# A two-helix minibinder on the surface of a phosphoribosyltransferase

The starting design is a 64-residue minibinder that lays two helices against its target, a phosphoribosyltransferase. All structures and effects on binding described here come from computation, not from measurement.

Target sequence: MNWKIECDALFDPEWFTISQMIMEVSQPFREAHGVPRGGVKLGNLLKQYGTKKEEDPICIIDDVLTTGGSMIEYAETEFENENVIGWVVFARTQLPQWVDALFRMPYIDEEGRIVKMIGINS

Starting binder sequence: NDAVEEVLEENEEKLVRLLRKQLEKHGGDSEVYIELTKLFKRIMKIFKKWIEEFEEEVEERKKQ

Predicted structure:
Amino acid sequence: MNWKIECDALFDPEWFTISQMIMEVSQPFREAHGVPRGGVKLGNLLKQYGTKKEEDPICIIDDVLTTGGSMIEYAETEFENENVIGWVVFARTQLPQWVDALFRMPYIDEEGRIVKMIGINS
Amino acid sequence: NDAVEEVLEENEEKLVRLLRKQLEKHGGDSEVYIELTKLFKRIMKIFKKWIEEFEEEVEERKKQ
């Protein structure tokens, strides 16, 4: 299944509700920025919730985490020397330390083991 | 397969919790309930398609 195709099928009201679900569990963030291209819609919806406080981190957003490379590159090029957090809706691999996900799916690691992220939901 | 069902159940439980919080914020409004039910169904469809792809990958690795 192509995750981008399934996420692109979601309607604007559904993305709004997803943004609200993130706000139920997220720490405060100063500004929200979506990773092009998949993170832009959700990032724009989250911009209104930025605290504008210098002590709060920058929030970097994507819709699906497959490798995390795009989020890491975005943080390094656009927000070097900033304190960052990250949000994705669906994660299919190990998250970077600074990234959280609403839903974590099972994956197979490099050693062929099934990895489940059960019990981390709060 | 039991591990797969456990993952699906955990994600469904979290989805239900989050959607219930949204409904409560809107006073249980019936039109909000309808829209949240549509979102529930679409996200559950994504979970199930993900599980199908995962199970196919597991089966493919057994052939190697």

The binder's first helix runs from target Lys116 and Ile118, past Phe103, to Met21 and Glu24 on a target helix. The second returns from target Glu14 and Thr17, crosses the nonpolar side chains of Phe90 and Met105, and ends beside Ile108 and Ile114. Each variant is made from the running best, initially this design, and compared with it.

## Charged residues on the two helices

Mutating binder Arg42 to Lys has a positive predicted effect, and the variant becomes the running best. The arginine, on the second helix, lies against target Leu10 and Phe11 and forms a salt bridge with Glu14. Lysine keeps the bridge and the Leu10 contact, leaves Phe11, and hydrogen-bonds to the backbone of target Ala9. Its slimmer tip may suit this loop better while supplying the same charge.

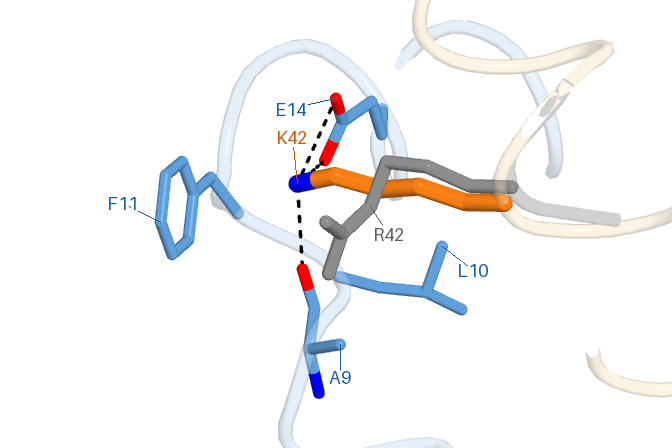
Binder Arg42 to Lys beside target Ala9, Leu10, Phe11 and Glu14, with the old side chain gray, the new one orange and target residues blue. The close-ups each come from a single predicted structure, whose polar contacts are dashed; the discussion ignores those that don't recur across predictions.

With binder Glu10 changed to Trp, the design ranks about the same, and the mutation is not kept. This first-helix glutamate touches target Ile118 and hydrogen-bonds to the backbone of Gly119. Tryptophan retains Ile118 and trades the hydrogen bond for contact with target Arg104, apparently an even exchange.

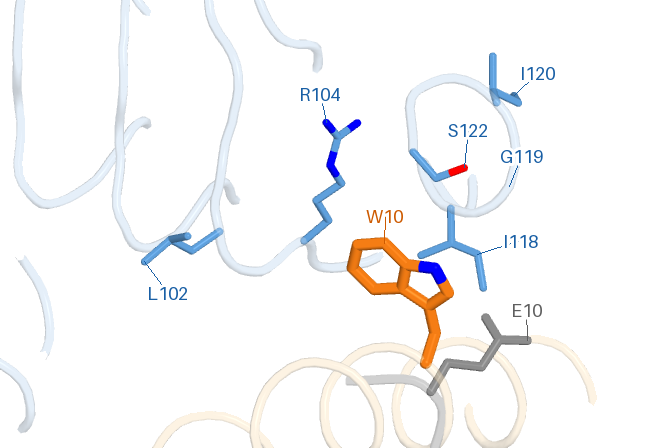
Binder Glu10 to Trp, with target residues including Arg104, Ile118 and Gly119.

## Around target Phe90, Phe103 and the neighbouring helix

The variant changing binder Phe47 to Val underperforms in silico. From the middle of the second helix, phenylalanine spans target Phe90, Phe103 and Met105, whereas valine reaches only Met105. The short side chain probably leaves this aromatic patch underfilled.

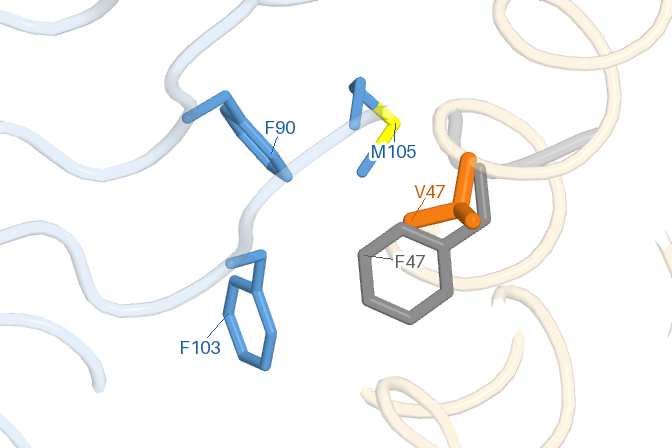
Binder Phe47 to Val among target Phe90, Phe103 and Met105.

Changing binder Leu36 to Asp gives a design that ranks worse. The leucine, earlier in the same helix, only grazes target Thr17, and aspartate makes no lasting contact, so the interface explains little. Aspartate is a poor helix former and may unsettle the binder itself.

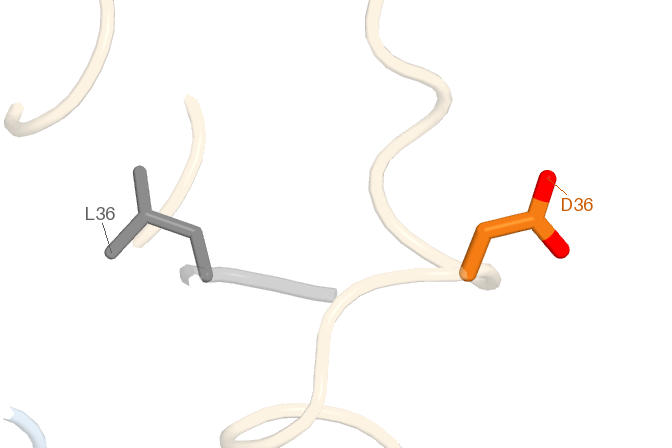
Binder Leu36 to Asp, with the earlier binder superimposed on the new pose and no target residue near enough to draw.

For binder Lys14 to Glu, the predicted effect is negative. Lysine reaches from the first helix to target Leu102 and Phe103 and hydrogen-bonds to the Leu102 backbone; glutamate keeps only the Phe103 contact. A carboxylate cannot donate a hydrogen bond to a backbone carbonyl, which plausibly accounts for the loss.

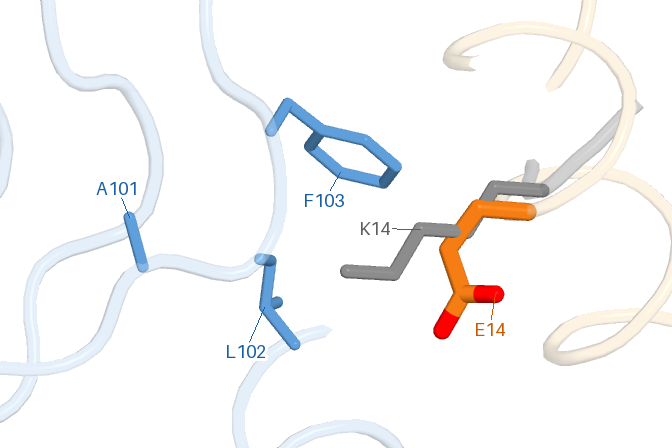
Binder Lys14 to Glu next to target Ala101, Leu102 and Phe103.

When binder Asn11 is mutated to Phe, the design ranks far worse. The asparagine, a turn before Lys14, hydrogen-bonds to the backbone of target Arg104. Phenylalanine instead rests on target Phe103 and Ile120, and the backbone hydrogen bonds made by binder Glu10 and Lys14 also disappear. The ring seems to disrupt a row of polar pairings that nonpolar contact cannot replace.

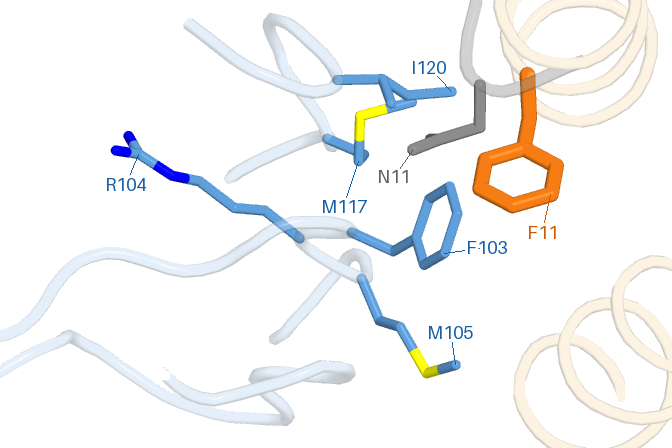
Binder Asn11 to Phe, with target residues including Phe103, Arg104 and Ile120.

Binder Phe47 to Tyr has a strongly negative predicted effect. Both rings contact target Phe90, Phe103 and Met105, so the immediate partners do not explain the drop. One possible cost is burying a hydroxyl in nonpolar surroundings. Together with the valine result, this suggests a site that needs both bulk and a wholly nonpolar side chain.

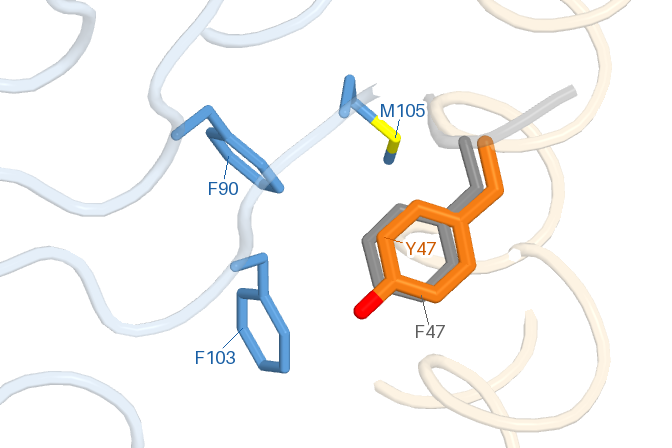
Binder Phe47 to Tyr among target Phe90, Phe103 and Met105.

A variant combining binder Glu6 to Ala, Glu10 to His, Leu15 to Arg and Leu18 to Ser underperforms by a wide margin in silico. It cannot be placed reliably on the target, so its contacts are unknown. In the running best, Glu6 has no stable partner, Glu10 meets target Ile118 and Gly119, and both leucines cover target Phe103, with Leu18 also reaching Met21. Making this nonpolar face of the first helix polar is a likely cause, but no single mutation can be blamed.

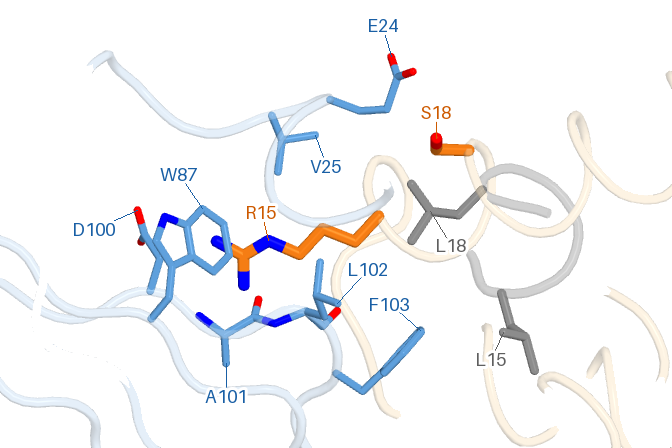
Binder Leu15 to Arg and Leu18 to Ser, superimposed on the earlier design's pose, with target residues including Glu24, Val25 and Phe103.

Mutating binder Ile46 to Met is about neutral in the prediction, and isoleucine stays. Both side chains reach from the second helix to target Ile5 and Phe90, and methionine adds Leu10. The site appears to tolerate another nonpolar shape without rewarding the extra reach.

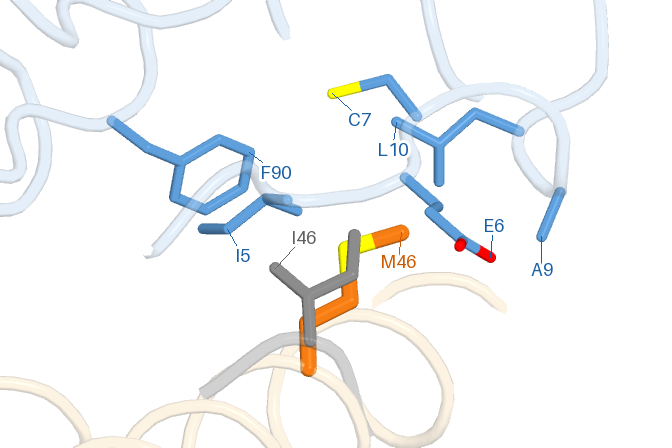
Binder Ile46 to Met, with target residues including Ile5, Leu10 and Phe90.

The variant that takes binder Leu15 to Phe ranks far worse. The ring keeps leucine's contact with target Phe103 and adds Met21, while elsewhere binder Glu10 loses its hydrogen bond to target Gly119 and binder Ile46 leaves target Ile5. These changes hardly explain so large a drop, though the extra bulk may shift how the helices sit.

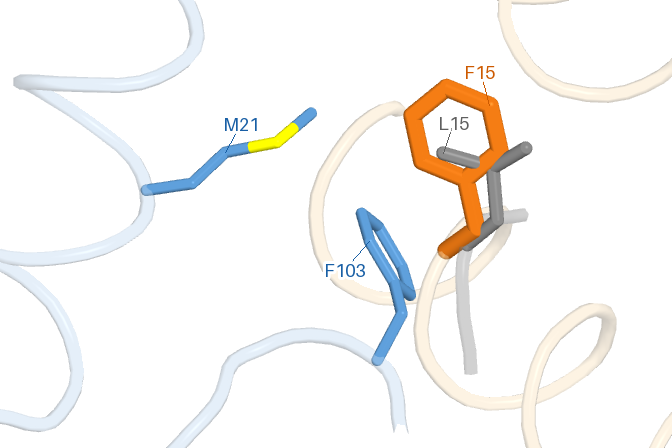
Binder Leu15 to Phe beside target Met21 and Phe103.

## Along the binder's second helix

With binder Trp50 mutated to Leu, the design outperforms the running best in silico and replaces it, carrying Lys42 along. Tryptophan contacts target Ile5, Phe90, Ala91, Arg92 and Met105, with a backbone hydrogen bond to Arg92. Leucine gives up that bond, Ile5 and Ala91, but keeps the other contacts and gains target Trp3. A side chain smaller than tryptophan may let the target's N-terminal segment settle more comfortably against the helix.

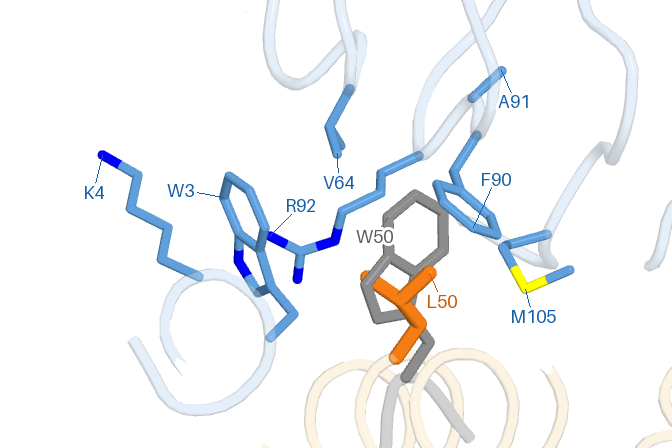
Binder Trp50 to Leu, with target residues including Trp3, Phe90, Arg92 and Met105.

The predicted effect of binder Val58 to Ala is negative. Near the end of the helix, valine sits against target Ile108 and Ile114, which alanine only brushes. The loss of nonpolar packing probably matters even at this edge of the interface.

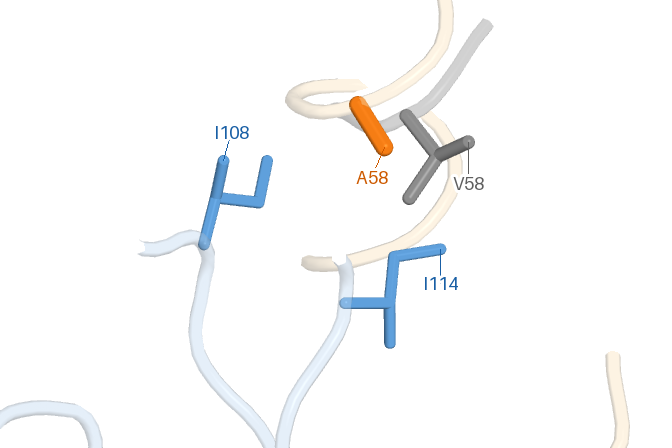
Binder Val58 to Ala opposite target Ile108 and Ile114.

Changing binder Ile46 to Asn makes the design rank far worse. In the running best, isoleucine now touches target Glu6, Cys7, Leu10 and Phe90; asparagine touches Ile5 and Phe90, and binder Leu50 loses target Trp3. Since methionine is tolerated here, albeit in an earlier design, the likely problem is a polar amide in a largely nonpolar site.

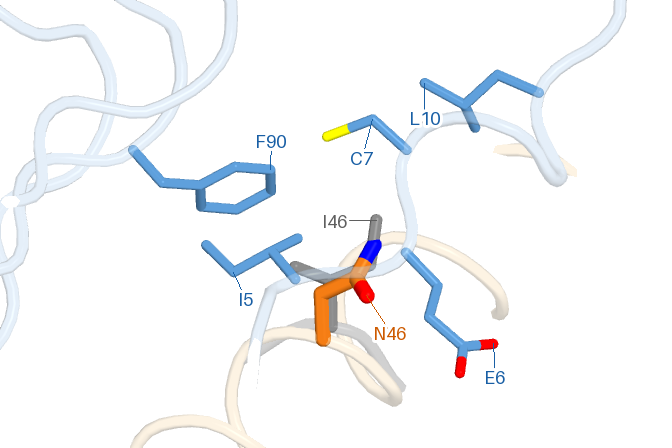
Binder Ile46 to Asn among target Ile5, Glu6, Cys7, Leu10 and Phe90.

Binder Leu39 to Lys underperforms severely in silico. Leucine lies along the target helix at Glu14 and Thr17, whereas lysine meets Pro13 and Thr17 and hydrogen-bonds to the latter. It forms no salt bridge with target Glu14, and the bridge between binder Lys25 and target Glu24 is lost. The new hydrogen bond apparently cannot repay the cost of confining a charge here.

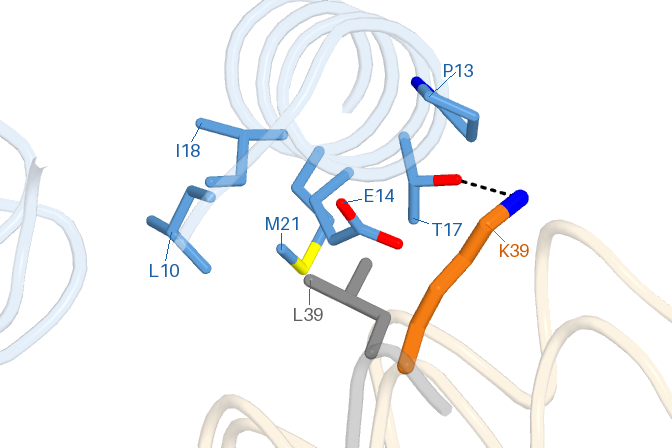
Binder Leu39 to Lys, with target residues including Pro13, Glu14 and Thr17.

For binder Leu39 to Tyr, the predicted effect is strongly negative. No dependable model of the complex emerges, so what replaces leucine's contacts with target Glu14 and Thr17 is unknown. Lysine and tyrosine are both longer and more polar than leucine, which suggests that the site prefers a compact, nonpolar residue.

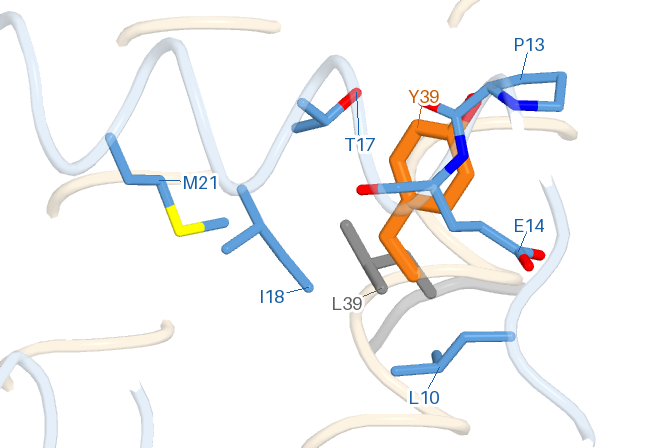
Binder Leu39 to Tyr, superimposed on the earlier design's pose, with target residues including Glu14, Thr17 and Ile18.

A variant combining binder Leu50 to Tyr, Ile51 to Asn, Glu53 to Asp and Phe54 to Val ranks better and becomes the running best. Tyr50 keeps leucine's contacts with target Trp3, Arg92 and Met105, leaves Phe90, gains Ile5 and Pro106, and hydrogen-bonds to the Pro106 backbone. Position 51 only skims the target before and after. Asp53 still touches target Trp3 but lacks glutamate's hydrogen bonds to Trp3 and the Asn2 backbone, as well as its salt bridge with Arg92.

Binder Val54 retains target Ile108 and Ile114 and exchanges Pro106 and Tyr107 for Trp3, while the binder's N-terminus gains contact with target Ile114 and Val115. Tyrosine, still smaller than tryptophan, may help by joining packing to a backbone hydrogen bond, but the mutations arrive together and none can be credited alone.

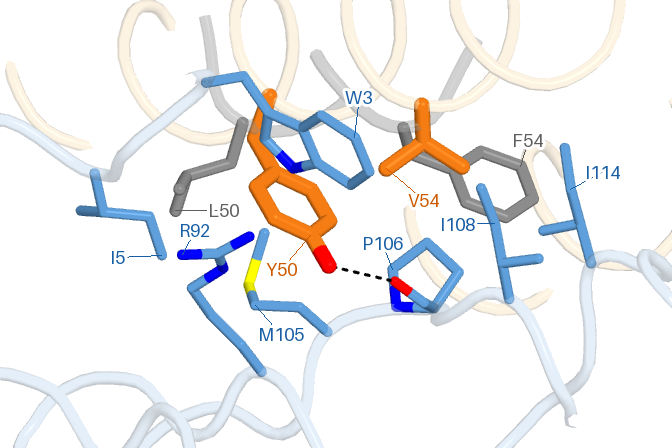
Binder Leu50 to Tyr and Phe54 to Val, with target residues including Trp3, Pro106, Ile108 and Ile114.

## The interface as a whole

The best design overall carries Lys42, Tyr50, Asn51, Asp53 and Val54. It ranks far better than the starting design, and its interface is predicted with confidence.

Final binder sequence: NDAVEEVLEENEEKLVRLLRKQLEKHGGDSEVYIELTKLFKKIMKIFKKYNEDVEEEVEERKKQ

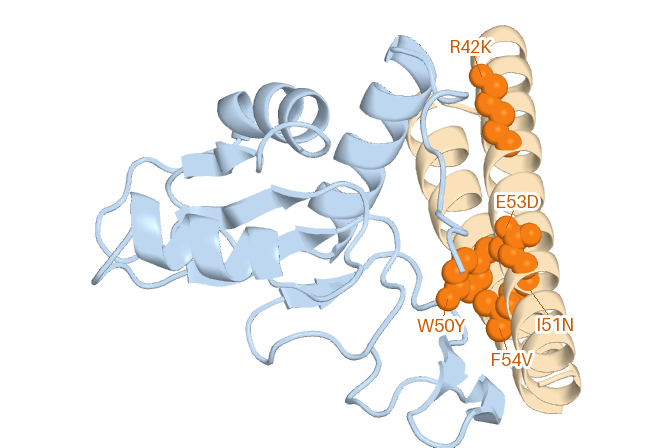
The final complex, with the target pale blue, the binder pale orange and the side chains that differ from the start as orange spheres.

The predictions favor a closely fitted nonpolar core: binder Phe47 against target Phe90, Phe103 and Met105, Leu15 on target Phe103, Leu39 along the target helix, and isoleucine or methionine at position 46 beside target Phe90. Toward the edges, they favor keeping binder Leu36, and Val58 against target Ile108 and Ile114.

Around that core, they favor side chains that can donate hydrogen bonds to the target's backbone: binder Asn11 to Arg104, Lys14 to Leu102, and Lys42 to Ala9, with Lys42 also pairing with target Glu14. The stretch from binder position 50 to 54 leaves room for change, with leucine preferred to tryptophan at 50, and tyrosine preferred in turn when accompanied by Asn51, Asp53 and Val54. Position 10 accepts glutamate or tryptophan.

The changes to avoid, by these predictions, are polar or charged groups in the core, smaller side chains at binder positions 47 and 58, acidic residues at 14 and 36, and aromatic rings at 11, 15 and 39, even where a ring touches more of the target.